Recognition of an ArsR family regulator by a helical minibinder

A proline near the start of a helix presents its ring on the surface of the target, an ArsR family DNA-binding transcriptional regulator from Bacteroidota. With no backbone NH and no polar side-chain group, proline offers a partner a small, rigid, nonpolar face. The partner here is a minibinder of 70 residues. All structures and binding outcomes described are computed predictions, and none has been measured in an experiment.

Target sequence: MNPKKAEKIAKALADPNRLLILQEIKKQDDCLYCVDIMDIIDLKQPSICHHIKQLTDNDLILAEKEGRNLKYRLNDVVLNEFIDFLEGLKKEEPGARSQEPGVKNLSSGARSQNLVVSSQ

Starting binder sequence: QSPREEREELEEFHGLYLVEMLRRMGMQAAREGDRENVREAIREARRIARETGSPRVRRRARAVIRRLRQ

Here is the predicted structure of the unmutated complex.
């Protein structure tokens, strides 16, 4: 994820109502109907449509048509890309069992070290 | 049907769905004398009209704006 995409994602997440929508979709096992969002958050205002659009426009949630209704699920792909971007900013932990500073730097390209991050 | 056409159809359906929700919320706010929420419904419908790539969504959003301004 490049810094410009990361900025868009960070801006989309920077609202308590949008964070609550994301949390409720997760709580409902990736199945939250559009009409039910108004009942869950303490905001029965037209601005709920803005919050939904901010999340869908940045691909943080995905809409699915079900008959005449809409339901939403979290987009784990975008979420994981943002998480990986943030993980890349962290300092390498001193004395971590599987961690060497040079190894992390070598993986900063396209290569992943996911197998190394599991506990050995 | 191509993946691009499926995405465009879903975006149109989503837009129409949100505009209808704004119409219902705006009309209810008008019945309650809640001027702030009528204005917010108009503002959000204008945003959808500006950003949508669908002529149908744009027309529906503009119709809702006209109705709520009466």
């Amino acid at each position: 994820m490049n810094p410009k995409k990361a900025e868009k994602i960070a801006k989309a997440l920077a609202d308590p109502n949008r964070l609550l929508i994301l949390q409720e979709i997760k709580k409902q096992d990736d199945c939250l109907y559009c009409v039910d969002i108004m009942d869950i958050i303490d905001l029965k205002q037209p601005s709920i449509c803005h919050h939904i659009k901010q999340l869908t426009d940045n691909d943080l949630i995905l809409a699915e048509k079900e008959g005449r209704n809409l339901k939403y699920r979290l987009n784990d792909v975008v979420l994981n890309e943002f998480i990986d971007f943030l993980e890349g900013l962290k300092k390498e932990e001193p004395g971590a069992r599987s961690q060497e500073p040079g190894v992390k730097n070598l993986s900063s390209g396209a290569r992943s070290q996911n197998l190394v991050v599991s506990s050995q | 049907q191509s993946p691009r056409e499926e995405r465009e159809e879903l975006e149109e359906f989503h837009g129409l769905y949100l505009v209808e929700m704004l119409r219902r919320m705006g009309m209810q706010a008008a019945r309650e004398g809640d001027r702030e929420n009528v204005r917010e419904a108009i503002r959000e419908a204008r945003r959808i009209a500006r950003e949508t790539g669908s002529p149908r969504v744009r027309r529906r959003a503009r119709a809702v704006i006209r109705r709520l301004r009466q």

The proline is target P46, and in the starting complex it is surrounded by L22 and M25 from the binder's first helix and N37, E40 and A41 from its second. The first helix also lays L18 against target C49, I52 and K53, and brings F13, H14 and Y17 to the strands and loop around target L70. The second runs past target H50. Each trial alters the best design so far, called the template, and is judged against it.

Trial 1, L18V+L22F+I48P, is predicted to diminish binding severely. In the template, binder L18 rests on target C49, I52 and K53, and binder L22 on target P46 and C49, while binder I48 makes no lasting contact. The variant cannot be placed reliably on the target. A proline inside the second helix may disturb the fold, but its effect cannot be separated from the reshaping of two interface leucines.

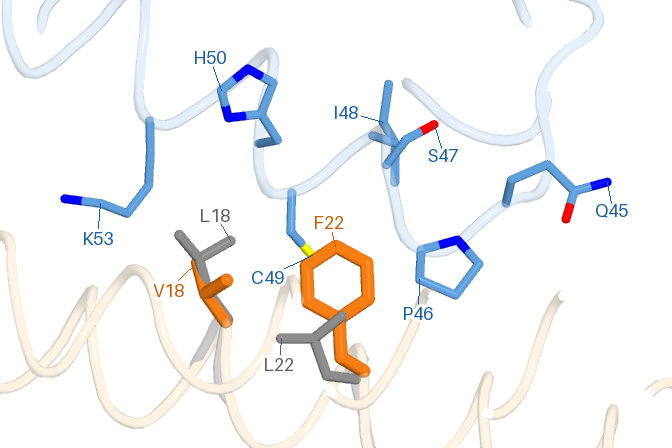
L18V and L22F, overlaid on the template's pose, with old side chains in gray, new ones in orange and target residues, including P46, C49 and K53, in blue. These views use one predicted model apiece and draw its polar contacts as dashes; only those that persist from model to model count as bonds in the text.

Trial 2 makes the substitution R47K, which is predicted to boost binding. On the binder's second helix, arginine both lies against target H50 and hydrogen-bonds to it, whereas lysine keeps only the hydrogen bond. The contacts do not explain why the slimmer side chain does better. K47 becomes part of the template.

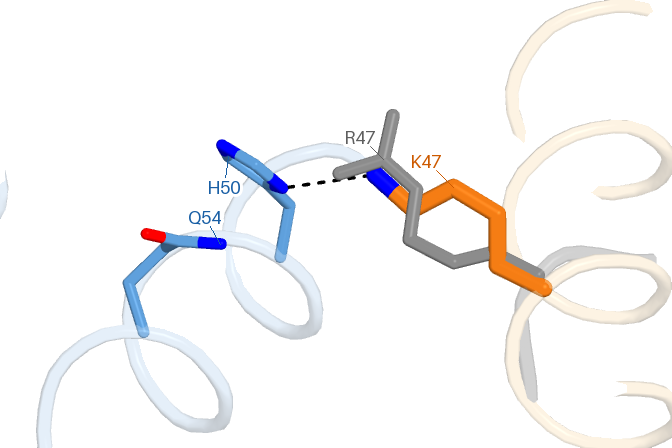
R47K beside target H50 and Q54.

In trial 3, F13Y+N37F is expected to hurt. Binder F13 lies against target K65, R68, N69 and L70; tyrosine keeps K65 and L70 and trades the others for a hydrogen bond to the R68 backbone. Binder F37 reaches target Q45 as well as P46, but binder M25 leaves P46 and K47 loses its bond to target H50. The new contacts apparently fail to repay those displaced, and neither substitution is kept.

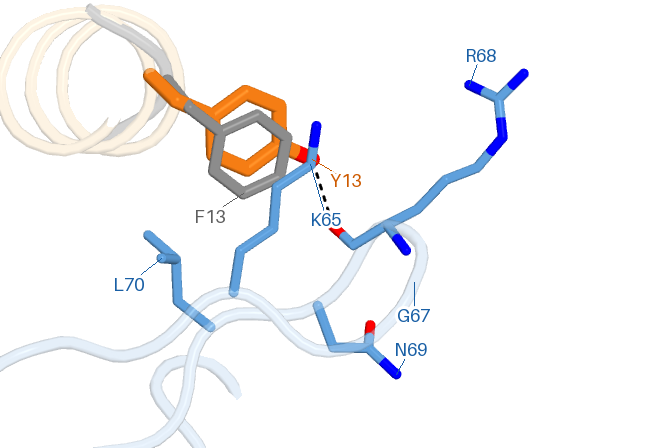
F13Y among target K65, R68, N69 and L70.

K47P, in trial 4, is predicted to destabilize the complex. The hydrogen bond to target H50 disappears, the proline finds no steady partner, and binder L18 loses target K53. Proline also cannot donate a helical backbone hydrogen bond, so strain in the second helix may add to the cost. The template keeps lysine.

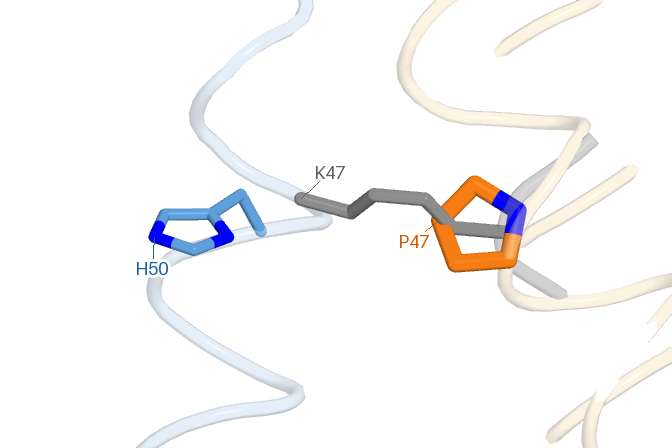
K47P near target H50.

Trial 5 introduces A41W, and the predicted result is greatly diminished binding. The binder's alanine touches only target P46, while tryptophan spreads over target Q45, P46 and I48. Meanwhile binder L22 and M25 both lose P46, and binder E44 loses target H50. The bulky indole probably crowds its neighbors away from the proline, where a methyl group leaves room for them all. Alanine stays.

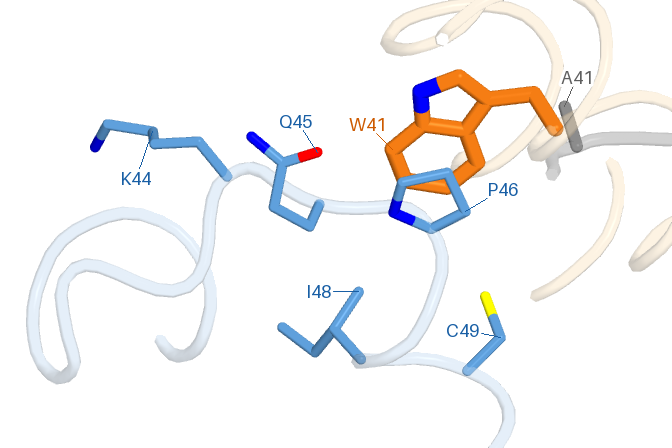
A41W with target Q45, P46 and I48.

The substitution in trial 6, L18F, is expected to hurt. Phenylalanine retains target C49 and I52 but gives up the leucine's contact with K53. Along the same helix, binder H14 loses target T56 and binder Y17 loses target V35. This suggests that a flat, rigid ring fits the spot poorly and shifts the helix, and leucine is retained.

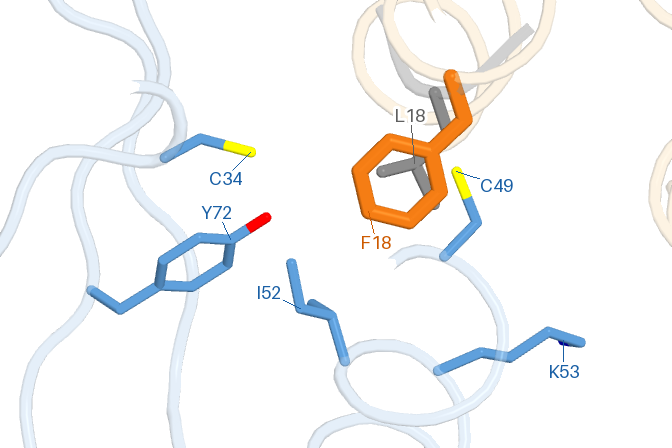
L18F facing target C49, I52 and K53.

Trial 7 combines Y17F+K47D and is predicted to destabilize the complex markedly. Without its hydroxyl, binder residue 17 still meets target C34, V35 and L70, but no longer N69. Aspartate at binder position 47, much shorter than lysine and opposite in charge, makes no bond to target H50. Each helix thus loses contact with a polar residue, and this trial alone cannot divide the blame. The pair is discarded.

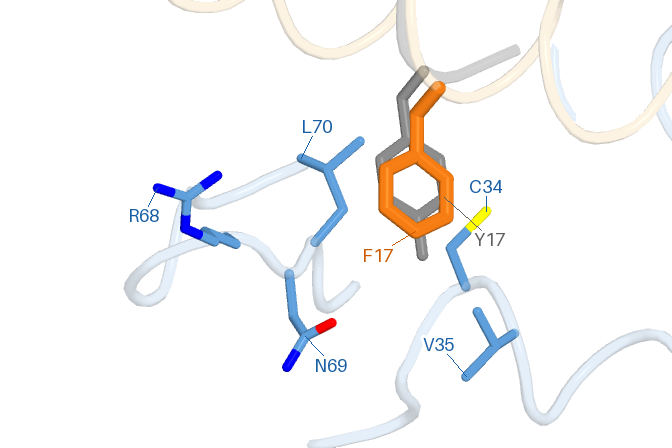
Y17F with target C34, V35, N69 and L70.

With M21I, trial 8 is predicted to diminish binding. The binder's methionine touches target C34 in the current template, and isoleucine touches target C49 instead. Both side chains are nonpolar, so shape is the likelier cause: isoleucine branches next to the backbone and lacks the flexible reach of methionine. M21 remains.

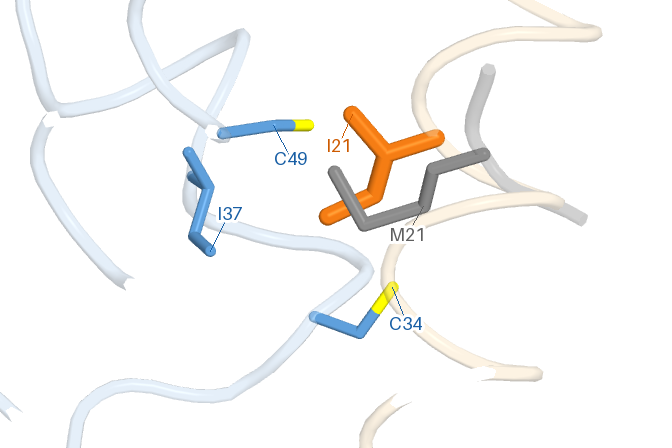
M21I near target C34, I37 and C49.

Trial 9, M25K+A41I, is expected to hurt a great deal. Binder M25 covers target Q45 and P46 in the template, and binder A41 also meets P46, but the variant has no dependable bound arrangement. Placing a charge beside the nonpolar ring could be responsible, as could added bulk at position 41, which would agree with the tryptophan result. Neither is carried forward.

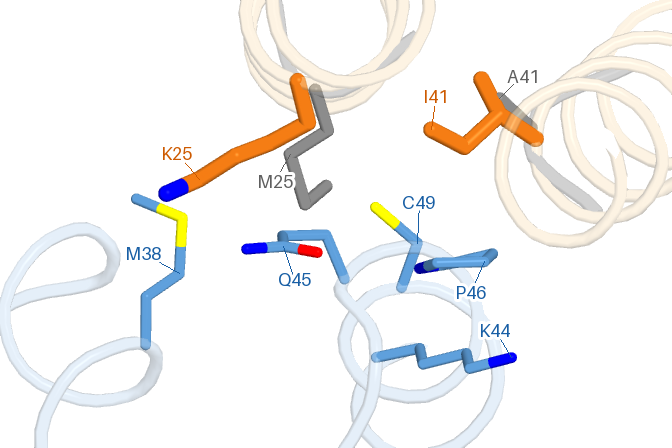
M25K and A41I around target M38, Q45 and P46.

Trial 10 takes Y17F alone, and it is predicted to destabilize the complex. The ring stays on target C34 and L70 but loses V35 and N69, despite a new hydrogen bond elsewhere from binder E40 to the backbone of target S47. A polar tip seems useful at position 17, and tyrosine stays. The penalty is smaller than in trial 7, which implies that K47D adds harm there.

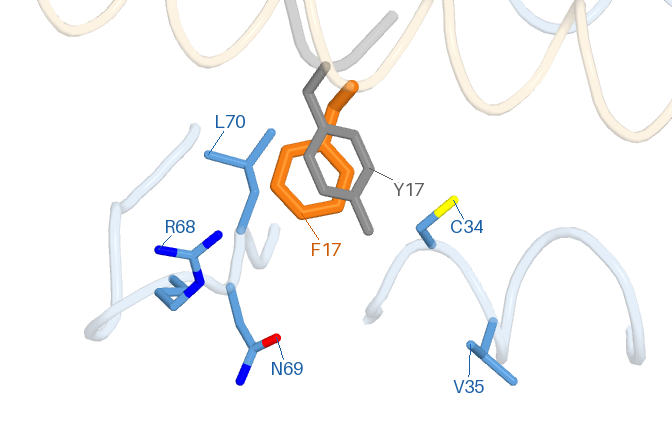
Y17F beside target C34, V35, N69 and L70.

In trial 11, L10I+M25L is predicted to stabilize the complex. Binder residue 10 moves from target K65 to A63 on the strand, and binder H14 gains A63 too. Binder L25 holds target P46 while letting go of Q45, which binder N37 picks up. Both substitutions preserve nonpolar character and may seat the first helix better, though neither can be credited alone. Both enter the template.

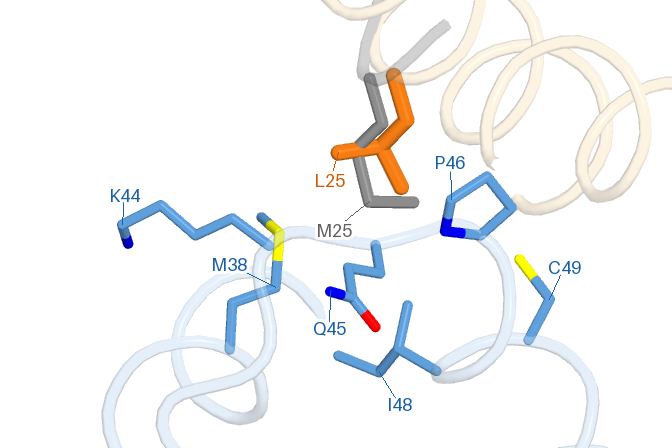
M25L with target M38, Q45 and P46.

F13Y+Y17Q, in trial 12, is predicted to leave binding essentially unchanged. Binder Y13 keeps target K65 and L70 but not R68 or N69, and binder Q17 keeps target C34 but not N69 or L70. In exchange, binder E9 forms a salt bridge with target K65, and binder M21 reaches target I37 and M38. Gains and losses appear to cancel, so position 17 need not be aromatic. The template stands.

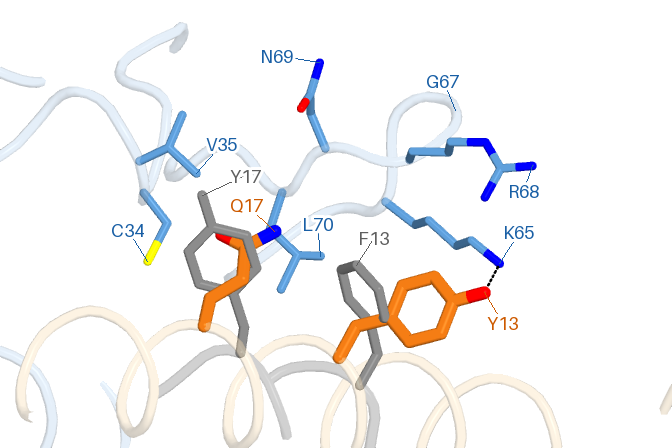
F13Y and Y17Q near target C34, K65, N69 and L70.

Trial 13 changes the same positions with F13L+Y17P, which is predicted to diminish binding sharply. Leucine holds only target K65 and R68, and proline only target C34. Binder I10 and H14 lose target A63, and binder L18 loses target K53. Since the previous trial sheds some similar contacts at no net cost, distortion of the first helix by proline is a plausible cause, although loss of the ring at 13 may contribute. Both are dropped.

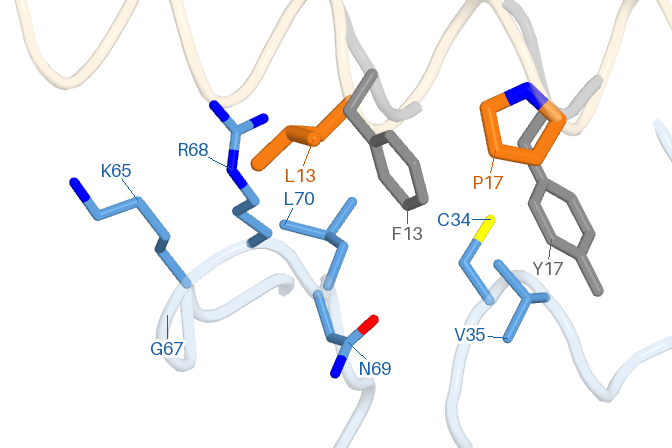
F13L and Y17P near target C34, K65 and R68, with the template overlaid on the new pose.

Trial 14 reverses a charge with E44K and is expected to hurt badly. The binder's glutamate lies against target H50, whereas lysine only grazes target P46, S47 and H50. A salt bridge between binder E51 and target K53 also disappears. This face of the target carries several basic residues, so it may be unwelcoming to another positive charge. Glutamate is kept.

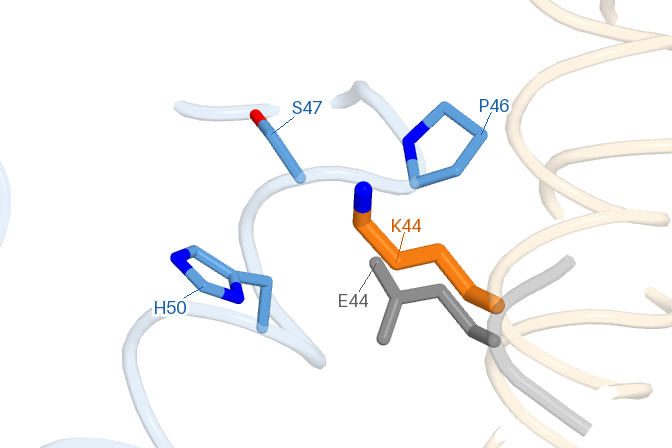
E44K opposite target P46, S47 and H50.

Trial 15, G15N+Y17Q+L22M, is predicted to boost binding. Where the binder's glycine has no steady contact, N15 hydrogen-bonds to target K53. Binder Q17 again keeps only target C34, and M22 preserves the leucine's contacts with target P46 and C49. Binder M21 gains target M38, and binder E44 and I48 close in on target C49. The added hydrogen bond and the fuller enclosure of C49 are reasonable explanations, but no variant isolates either. All three substitutions join the template.

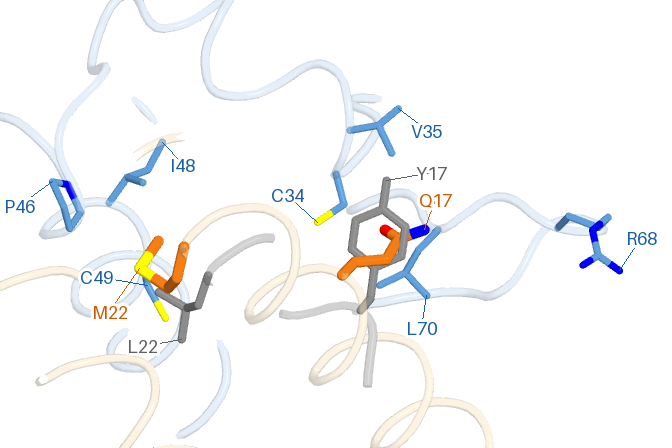
Y17Q and L22M with target C34, P46, C49 and L70.

In trial 16, L18I is predicted to destabilize the complex strongly. Isoleucine meets target C49 and I52 but, like phenylalanine earlier, misses K53, and binder E44 loses target C49. The two isomers differ only in where they branch, so the site appears to select for the shape of leucine, although the modest contact changes hardly account for so large an effect. L18 stays.

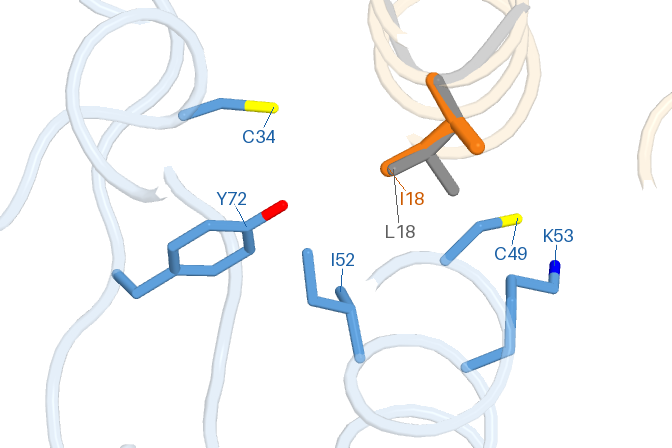
L18I facing target C49, I52 and K53.

E44P, in trial 17, is expected to hurt severely. The binder's glutamate now spans target P46, C49 and H50, and proline maintains none of these contacts. Binder M22 also loses target P46, and binder I48 loses target C49. The substitution removes a well-placed side chain and probably bends the second helix as well, and it is not adopted.

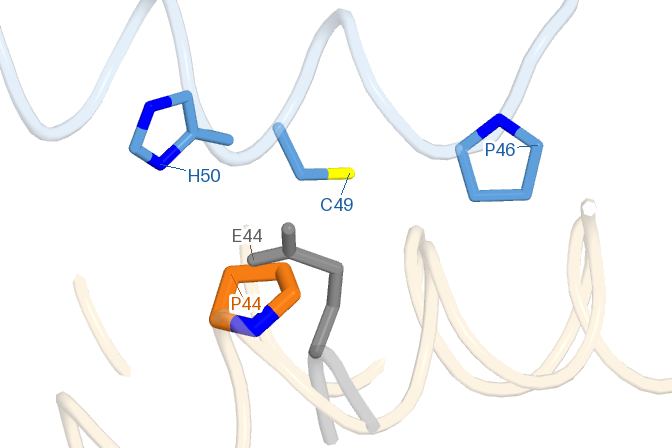
E44P near target P46, C49 and H50.

The best design overall is the template from trial 15, which carries L10I+G15N+Y17Q+L22M+M25L+R47K. It is predicted to bind far better than the starting design, and its interface is modelled with confidence.

Final binder sequence: QSPREEREEIEEFHNLQLVEMMRRLGMQAAREGDRENVREAIREARKIARETGSPRVRRRARAVIRRLRQ

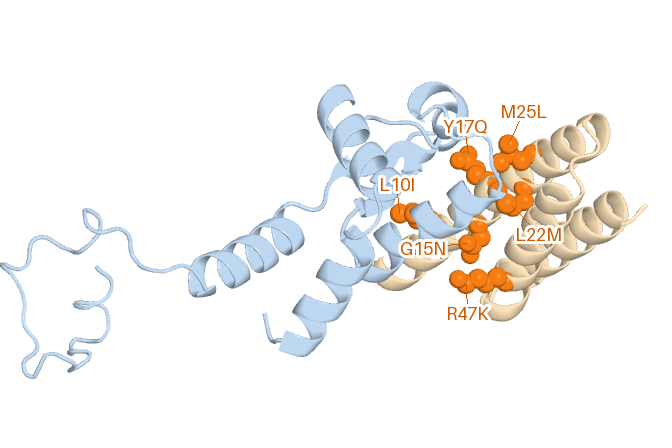
The final complex, with the target in pale blue, the binder in pale orange and side chains that differ from the start as orange spheres.

The predictions favor a binder that encloses target P46 without crowding it, using aliphatic side chains such as methionine and leucine at binder positions 22 and 25 and a small alanine at 41, flanked by N37 and E40. Beside this cluster, they favor leucine at 18 against target C49, I52 and K53, flexible methionine at 21 toward target I37 and M38, and glutamate at 44 across target P46, C49 and H50.

Toward the target's strands, the favored binder sets I10 on target A63, F13 among target K65, R68, N69 and L70, and H14 in a hydrogen bond with target Y72. Polar side chains suit binder positions 15, facing target K53, and 17, facing target C34, though the evidence for N15 and Q17 comes from combined substitutions. Lysine is preferred at 47, even though its bond to target H50 is not among the final contacts. The predictions argue against prolines within either helix, bulk at 41, a positive charge at 44, phenylalanine at 17 or 18, and side chains that branch next to the backbone at 18 or 21.